Mutations in a minibinder against a bacterial STAS/SEC14 domain-containing protein

The target is a bacterial STAS/SEC14 domain-containing protein: MSQVQLNQLLNGVTQLETADLERFAEQVNFLLAQRKTPSLPQSEAELLQQINRGLPEATQCRYDELRAKIRAESITPEEHQEFLFLVDMVEQADAERLQHLIELSQLRQVSLPLLMHQLGIHPPAVNV

The starting binder has 72 residues: MRDRFDKTIKIFLEAMYLGEKFTDEDLEDIVAGLVFGRDGEVPDEEYEEFLERFRERYRYLKREFEEERRRQ

The predicted pose of the binder on its target:
């Protein structure tokens, strides 16, 4: 990781309100703990639990609500700022889920697409 | 709308750099599964918007990733 990228992240973090900074720190601590833990394979059951955990229900509901307001062109500027924050949380959850899927695919020695098919995680290509 | 895909694309590019064998088509299916797998059905227009935006972000981030690696 380049020093420029680190400085850009630090500049963004210093502008957060206290509550948002605390949430960001929790996410960073979680990521760091994952990297510092010796590479002991998690059990398949533990990986499946993480893959199926998802977002907190309230977060998912609020995200869906605000997305609907964007499509209806009824979102307020304040709601739009909240939505941008929720997008970051949703993206972080998707990224974490992908990391767990990759780890499980390596444990099972199968490709990631095959693993996702086995778990029932499918794109909606049939609905095209 | 938003660049929801960036973190996921970066993880995928790093995995391919470390020797995981994925195609670009695999990545579209993987990301679509992550984004829409919780929703069940998705309107065709929304899925087409996803594909257009994902492909645009993926091409951009892949180019940046490869350029960064060549500097190392």
């Amino acid at each position: 990781m380049s020093q420029v990228q680190l400085n850009q992240l630090l500049n963004g973090v210093t502008q957060l309100e206290t509550a948002d900074l605390e949430r960001f720190a929790e996410q960073v601590n979680f990521l760091l703990a994952q990297r510092k833990t010796p590479s002991l394979p998690q059990s398949e059951a533990e990986l499946l639990q993480q893959i199926n955990r998802g977002l907190p229900e309230a977060t998912q509901c609020r995200y869906d609500e605000l997305r609907a307001k964007i499509r209806a062109e009824s979102i307020t500027p304040e709601e739009h700022q909240e939505f941008l924050f929720l997008v970051d949380m949703v993206e972080q959850a998707d990224a974490e889920r992908l990391q767990h899927l990759i780890e499980l695919s390596q444990l099972r020695q199968v490709s990631l697409p095959l693993l996702m098919h086995q778990l029932g995680i499918h794109p909606p290509a049939v609905n095209v | 709308m938003r660049d929801r895909f960036d973190k996921t694309i970066k993880i995928f590019l790093e995995a391919m750099y470390l020797g995981e064998k994925f195609t670009d088509e695999d990545l579209e299916d993987i990301v679509a599964g992550l984004v829409f797998g919780r929703d069940g059905e998705v309107p065709d227009e929304e899925y087409e918007e996803f594909l257009e935006r994902f492909r645009e972000r993926y091409r951009y981030l892949k180019r940046e990733f490869e350029e960064e690696r060549r500097r190392q």

All structures and binding effects described here come from computation rather than measurement.

The first candidate carries L34V, in the binder's second helix, where Leu34 rests against the target's Arg97 and Leu98. Would you expect this mutation to help the binder engage the target? No, predicted engagement seems unaffected, so the starting binder remains the parent sequence. Val34 keeps the contact with Leu98 and trades Arg97 for the target's Asp94, suggesting that a smaller hydrophobic side chain serves about as well.

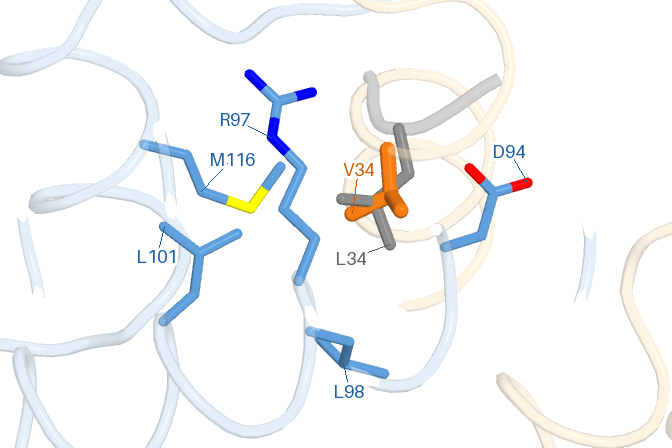
L34V, with the old side chain in gray, the new one in orange, and target residues Asp94, Arg97, Leu98, Leu101 and Met116 in blue. Each close-up shows one of several predicted models, with close polar atoms joined by dashes; a bond that most other predictions lack is treated as absent in the text.

In the same helix, the binder's Asp29 lies against the target's Pro123. How would you rate D29E as a modification? Neutral for predicted binding, most likely, and it is not kept. Glu29 meets the same proline with the same charge, and its extra length finds no new partner.

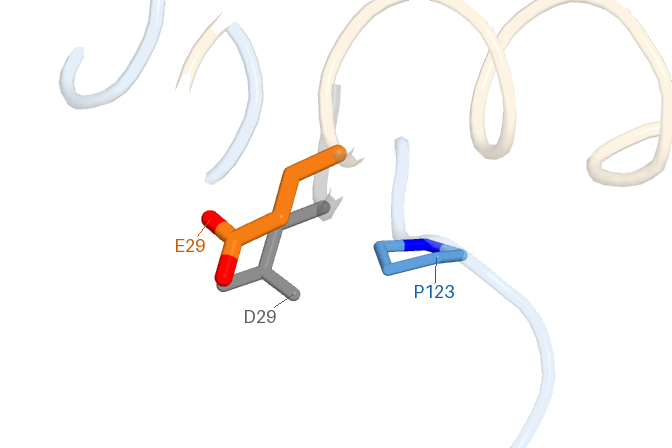
D29E beside the target's Pro123.

Arg2, in the binder's N-terminal loop, only grazes the target's Val87. Which direction does affinity move with R2F? Nowhere; the predicted affinity stays put, and so does the parent sequence. Phe2 settles against the target's Ile70 and Phe83, and binder Asp44 meets target Asn127, but binder Arg4 loses its hydrogen bond to target Tyr63. The gains and the loss may cancel.

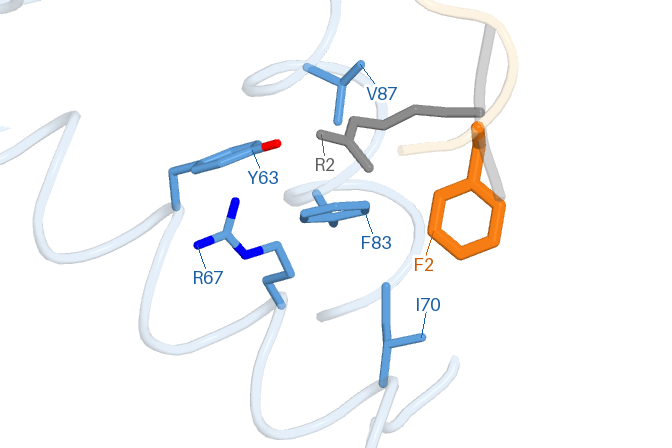
R2F with target residues Tyr63, Arg67, Ile70, Phe83 and Val87.

Glu68, in the binder's third helix, has no lasting contact with the target. Would you expect E68Q to destabilise the complex? No, its modelled stability likely stays the same, and the mutation is set aside. Gln68 has no regular partner either, which probably explains why removing the charge matters little. The hydrogen bond from binder Arg4 to target Tyr63 again disappears without evident cost.

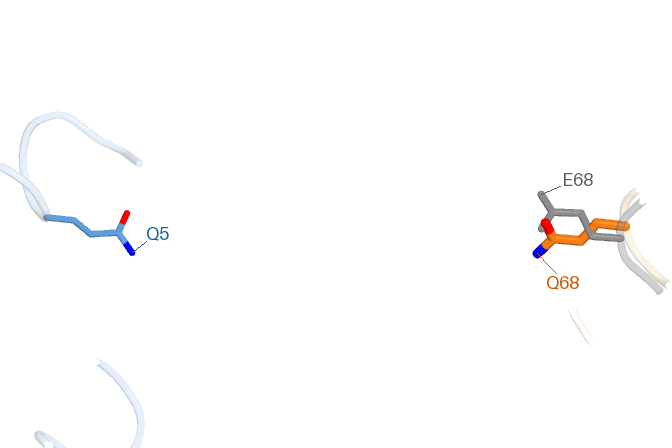
E68Q shown with the target's Gln5.

Also in the third helix, the binder's Glu46 forms salt bridges with the target's Arg67 and Arg71. True or false: the E46D candidate would outperform the parent sequence? False, the two are predicted to tie, and Glu46 stays. The shorter Asp46 pairs only with Arg71, which binder Glu49 now also reaches, perhaps compensating. Elsewhere, binder Asp6 comes close to the like-charged target Glu91.

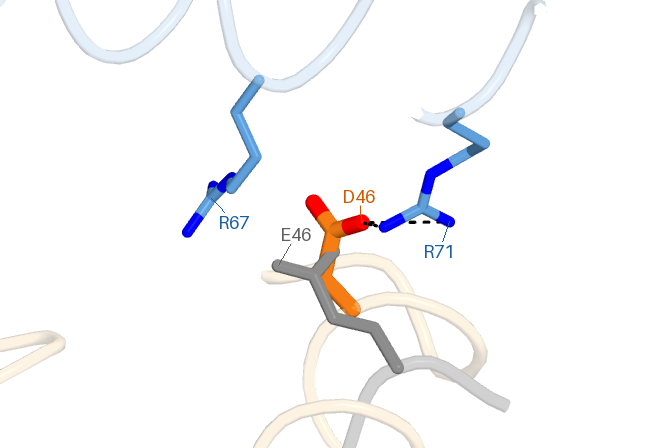
E46D with the target's Arg67 and Arg71.

The binder's Asp26, in the second helix, touches the target's Pro113. How would you characterise the impact of D26Y on the bound state? Its computed stability is essentially unaltered, so the parent sequence stands. Tyr26 lies on the same proline, while binder Ala15 and Phe22 pick up target Ile102. Aromatic rings often suit proline, but the added packing brings no clear benefit here.

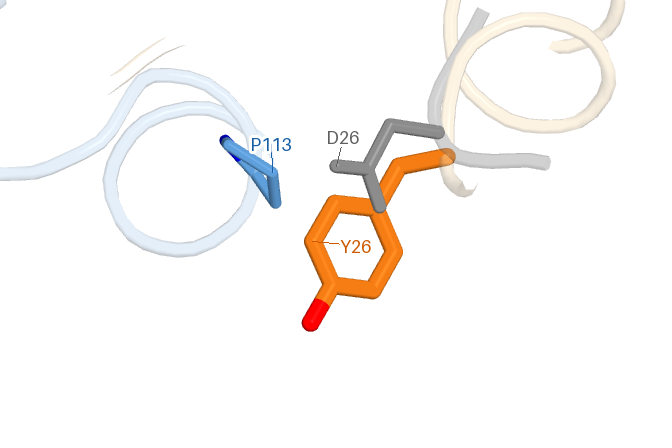
D26Y next to the target's Pro113.

Asp3, in the binder's N-terminal loop, makes only glancing contact with the target's Glu91. Would you expect D3E to help the binder engage? No, engagement looks unaffected in the prediction, and Asp3 is retained. Glu3 is just as marginal, so lengthening this acid seems to offer the target nothing new.

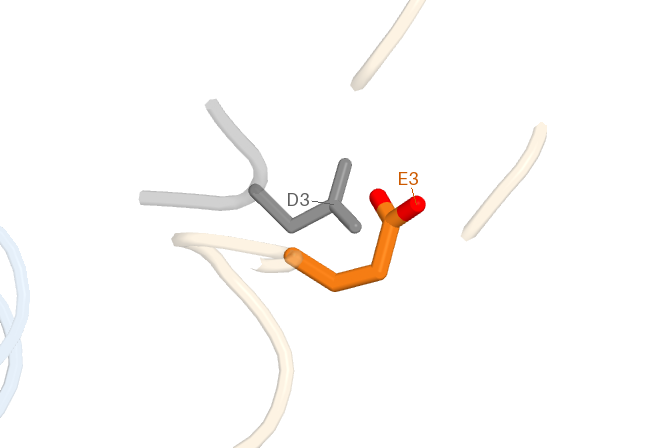
D3E, with no target residue near enough to be drawn.

In the binder's third helix, Asp44 brushes Asn127 and Val128 at the end of the target chain. How would you rate D44R? Beneficial for predicted binding, most likely, and this candidate becomes the parent sequence. Arg44 rests on target Val126, and its backbone hydrogen-bonds to that of Asn127. Binder Gly40 and Val42 gain backbone hydrogen bonds with target Ala125 and Asn127, respectively, and binder Arg38 meets target Gln60. Replacing a short acid with a longer side chain may help the binder's strand pair with the target's terminal strand.

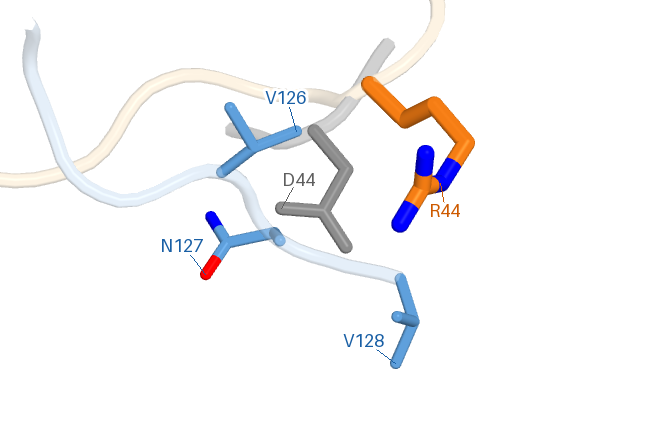
D44R with target residues Val126, Asn127 and Val128.

The next candidate combines D26F and E46W. In the parent sequence, Asp26 touches target Pro113 and Glu46 forms a salt bridge with target Arg71. Which way does affinity move? The computed affinity stays about where it is, and neither mutation is kept. Phe26 covers target Leu112 and Pro113, while Trp46 lies against Arg71 without the charge pairing. Nearby contacts shift: binder Val35 gains a backbone hydrogen bond to target Arg67, but binder Ile30 and Leu34 lose target Leu112 and Leu98, respectively. The exchange appears roughly even.

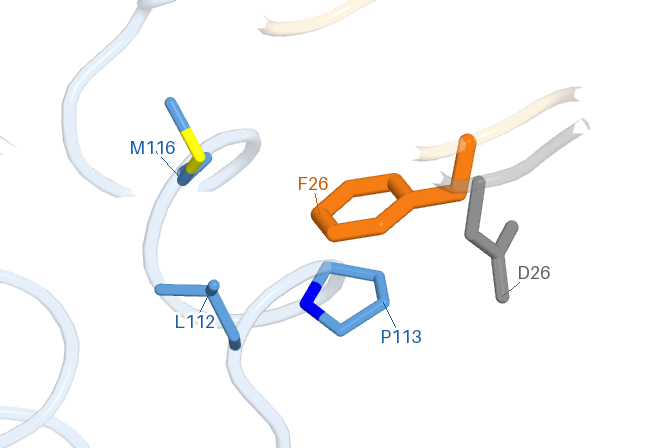
D26F with the target's Leu112, Pro113 and Met116.

Ile11, in the binder's first helix, sits against the target's Ala95 and Leu98, while Glu41, in the binder's strand, lies along target Ala125 and Asn127. Would you expect I11S together with E41Y to destabilise the complex? Yes, it is predicted to be greatly destabilised, and both are dropped. Ser11 scarcely reaches the target helix, and Tyr41 retains only Asn127. A new salt bridge from binder Lys7 to target Asp88 does not make up the difference. Putting a small polar residue on a hydrophobic patch is a plausible cause, although the two mutations are not tested separately.

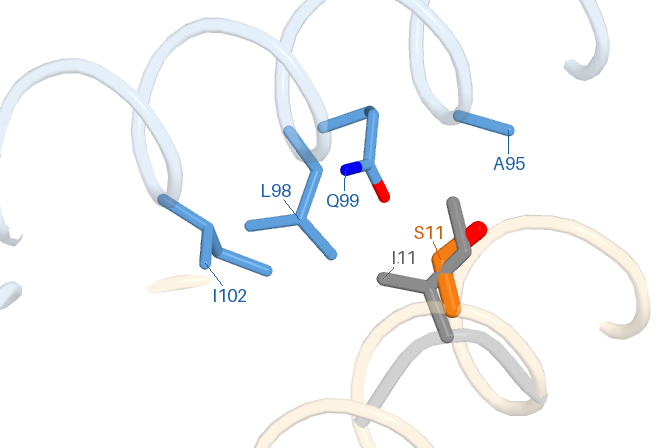
I11S with target residues Ala95, Leu98, Gln99 and Ile102.

Another pair, D6E and I11F, falls within the binder's first helix. Asp6 makes a backbone hydrogen bond to target Glu91 despite their like charges, and Ile11 contacts target Ala95 and Leu98. True or false: this candidate would bind better than the parent sequence? False, it is predicted to underperform and is discarded. Glu6 keeps the hydrogen bond, while Phe11 shifts to target Leu98, Gln99 and Ile102. Salt bridges appear elsewhere, but binder Thr8 leaves Leu98 and binder Gly40 loses its backbone bond to target Ala125. The bulky ring may nudge the binder out of position, though D6E could contribute.

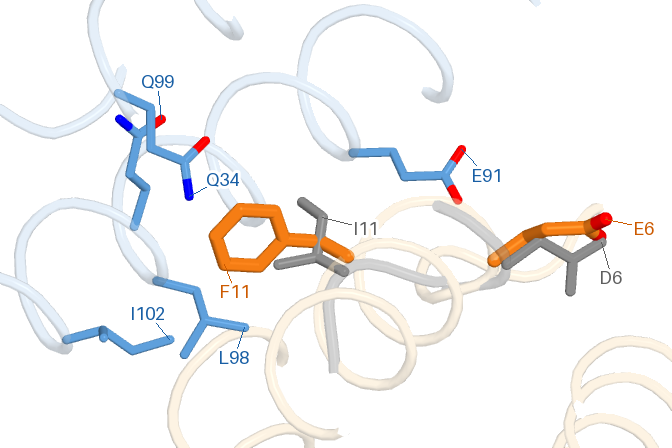
I11F and D6E, with the old binder laid onto the new pose, and target residues Gln34, Glu91, Leu98, Gln99 and Ile102.

Phe22, in the loop after the binder's first helix, leans on the target's Leu112. What impact does F22Y have on the bound state? The modelled bound state is stabilised, and F22Y joins the parent sequence. Tyr22 leans on the same leucine and shows no new hydrogen bond to the target, so the contacts do not explain the gain.

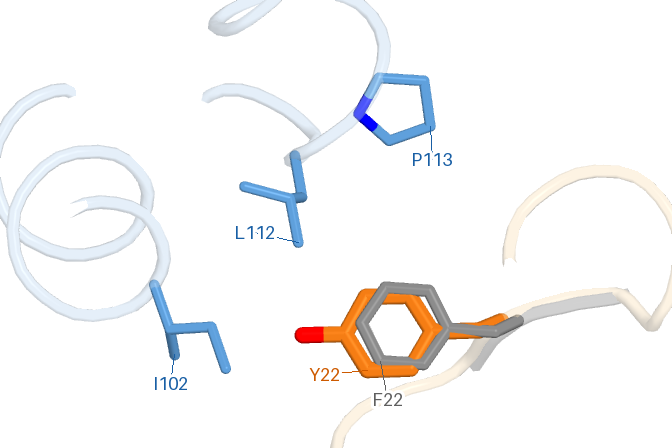
F22Y with the target's Ile102, Leu112 and Pro113.

Tyr47, in the binder's third helix, covers the target's Pro124 and Val126. Would you expect Y47F to help engagement? No, predicted engagement seems unchanged, and the tyrosine stays. Phe47 covers the same residues, and binder Arg4 adds a contact with target Glu91. The ring probably does the work at position 47, with little need for the hydroxyl.

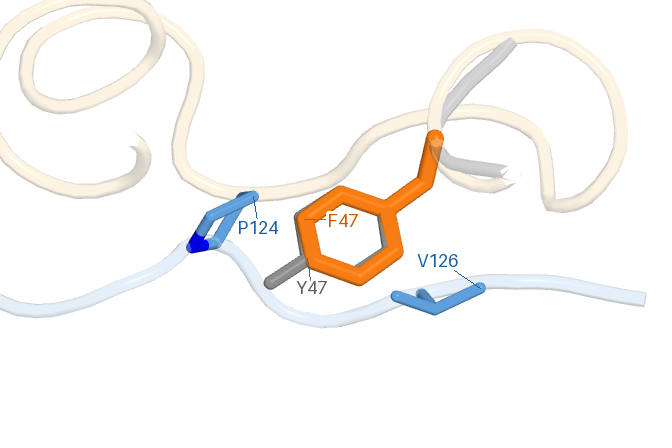
Y47F, with the old binder overlaid on the new pose, beside target Pro124 and Val126.

The binder's Phe12, in the first helix, contacts target Leu98, and its loop residue Asp39 forms a salt bridge with target Arg67. How would you rate F12L combined with D39R? Highly beneficial, according to the prediction, and both enter the parent sequence. Leu12 still meets Leu98, whereas Arg39 gives up the salt bridge and only skims target Pro124. Binder Met1 gains target Ile70, binder Tyr22 gains target Pro113, and binder Glu49 pairs with target Arg71. Other contacts lapse, including the hydrogen bond from binder Glu20 to target Gln106. A smaller residue at 12 might let the binder seat better, but the contacts do not readily explain so large a gain, and neither mutation can be credited alone.

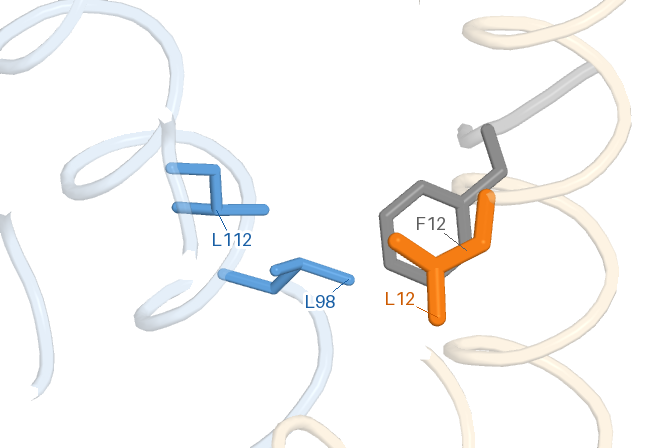
F12L with target residues Leu98 and Leu112.

In the binder's first helix, Lys7 lies against target Glu91 and Ala95, with hydrogen bonds to Glu91 and Gln92. In its strand, Val42 touches target Pro124 and pairs with the backbone of Ala125 and Asn127. Which direction does affinity move with K7R plus V42I? Downward, in the prediction, so neither is kept. Arg7 adds salt bridges to target Asp88 and Glu91 but loses Ala95, while Ile42 reproduces the valine's contacts. Lost packing or added bulk may outweigh the charge pairs, though the cause is unresolved.

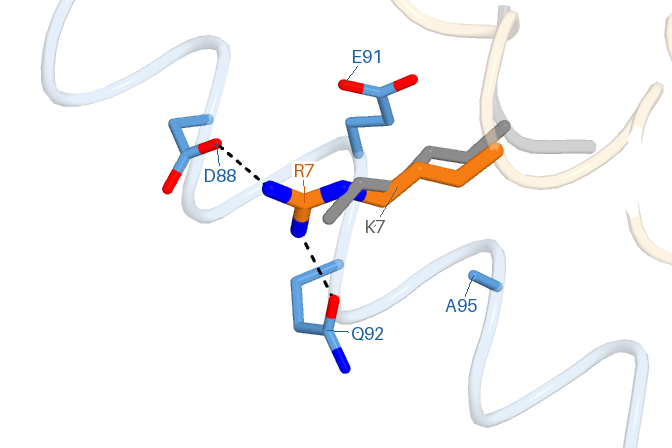
K7R with the target's Asp88, Glu91, Gln92 and Ala95.

Arg4, in the binder's N-terminal loop, rests on the target's Tyr63 and Val90 and forms a salt bridge with Asp94. Would you expect R4L to destabilise the complex? Yes, the modelled complex is likely destabilised, and Arg4 stays. Leu4 touches target Tyr63 and Val87 but cannot pair with Asp94, and binder Arg2 loses its salt bridges to target Asp88 and Glu91. This acidic surface appears to suit arginine, which offers both a chain for packing and a positive tip.

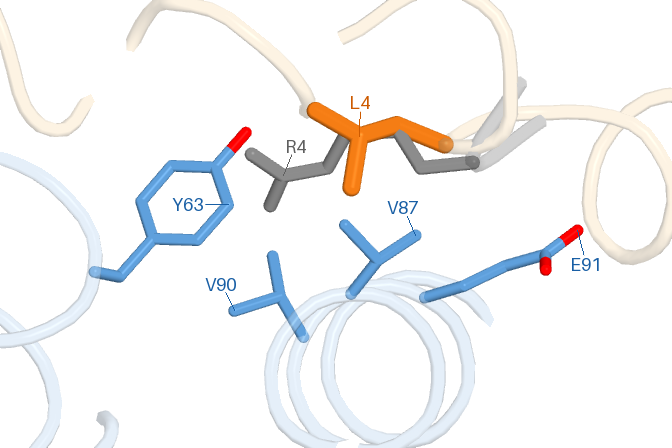
R4L, with the old binder superimposed on the new pose, and target residues Tyr63, Val87, Val90 and Glu91.

The binder's loop residue Gly40 bonds backbone to backbone with target Ala125, and Arg44 does likewise with target Asn127 while resting on Val126. True or false: a candidate with G40W and R44W would outperform the parent sequence? False, a tie is predicted, and neither is adopted. Both tryptophans preserve the backbone bonds, and Trp44 moves onto target Val128. Target Arg67 loses its salbridge partner, binder Glu46, and now has the like-charged binder Arg53 nearby. The strand pairing thus seems not to require a positive charge at 44.

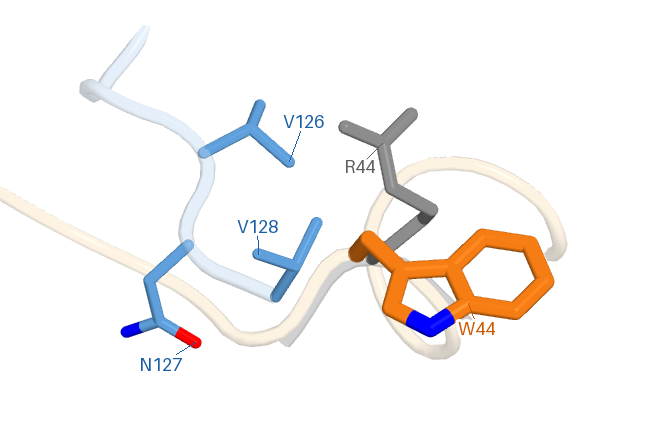
R44W with the target's Val126, Asn127 and Val128.

Glu41, in the binder's strand, hydrogen-bonds to the target's Asn127. How would you characterise the effect of E41S on the bound state? Its predicted stability is about the same, and Glu41 is retained. Ser41 also bonds to Asn127 and touches target Ala125, so a small polar side chain appears sufficient.

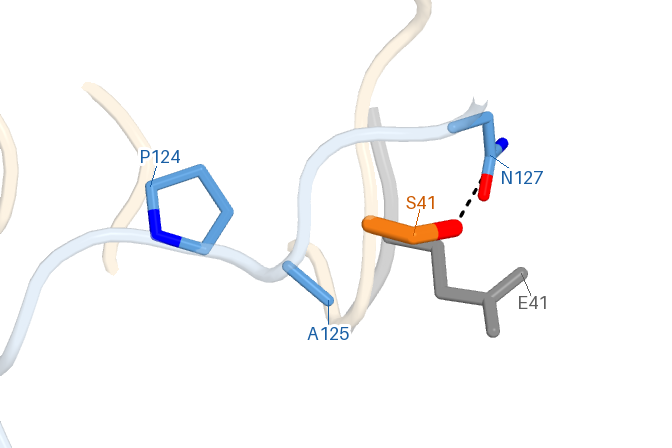
E41S with target residues Pro124, Ala125 and Asn127.

The best design overall carries F12L, F22Y, D39R and D44R, and is predicted to bind far better than the start, with a confidently modelled interface. Its sequence is: MRDRFDKTIKILLEAMYLGEKYTDEDLEDIVAGLVFGRRGEVPREEYEEFLERFRERYRYLKREFEEERRRQ

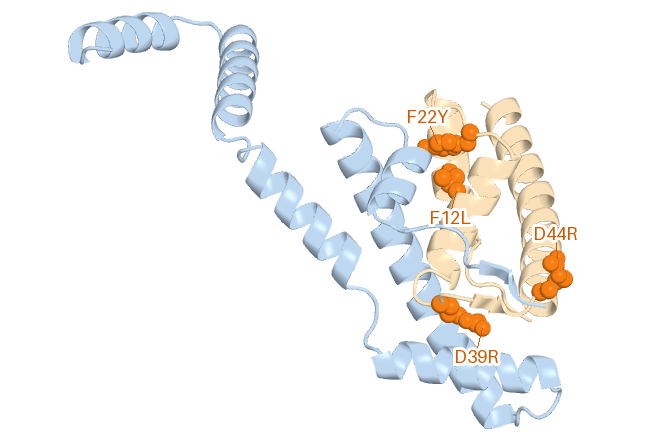
The whole final complex, with the target in pale blue, the binder in pale orange, and the side chains that differ from the start as orange spheres.

The predictions favor a binder that covers the target's hydrophobic surface around Ala95, Leu98, Leu112 and Pro113. Binder positions 11, 12, 30 and 34 do this with medium-sized aliphatic side chains, and tyrosine is preferred to phenylalanine at 22. Serine and phenylalanine at 11 both occur in candidates with weaker predicted binding, each alongside another mutation. Leu12 is likewise supported only in combination with Arg39.

They also favor backbone pairing of binder positions 40, 42 and 44 with the target's strand from Ala125 to Asn127, with arginine preferred to aspartate at 44 and either tyrosine or phenylalanine at 47. Against the target's acidic Asp88, Glu91 and Asp94, the best design keeps a basic N-terminal region, where leucine is a poor substitute for Arg4. The K7R and V42I pair is also best avoided. Extra salt bridges or aromatic contacts do not by themselves promise stronger predicted binding, and the substitutions tried at binder positions 2, 3, 26, 29, 46 and 68 make little difference.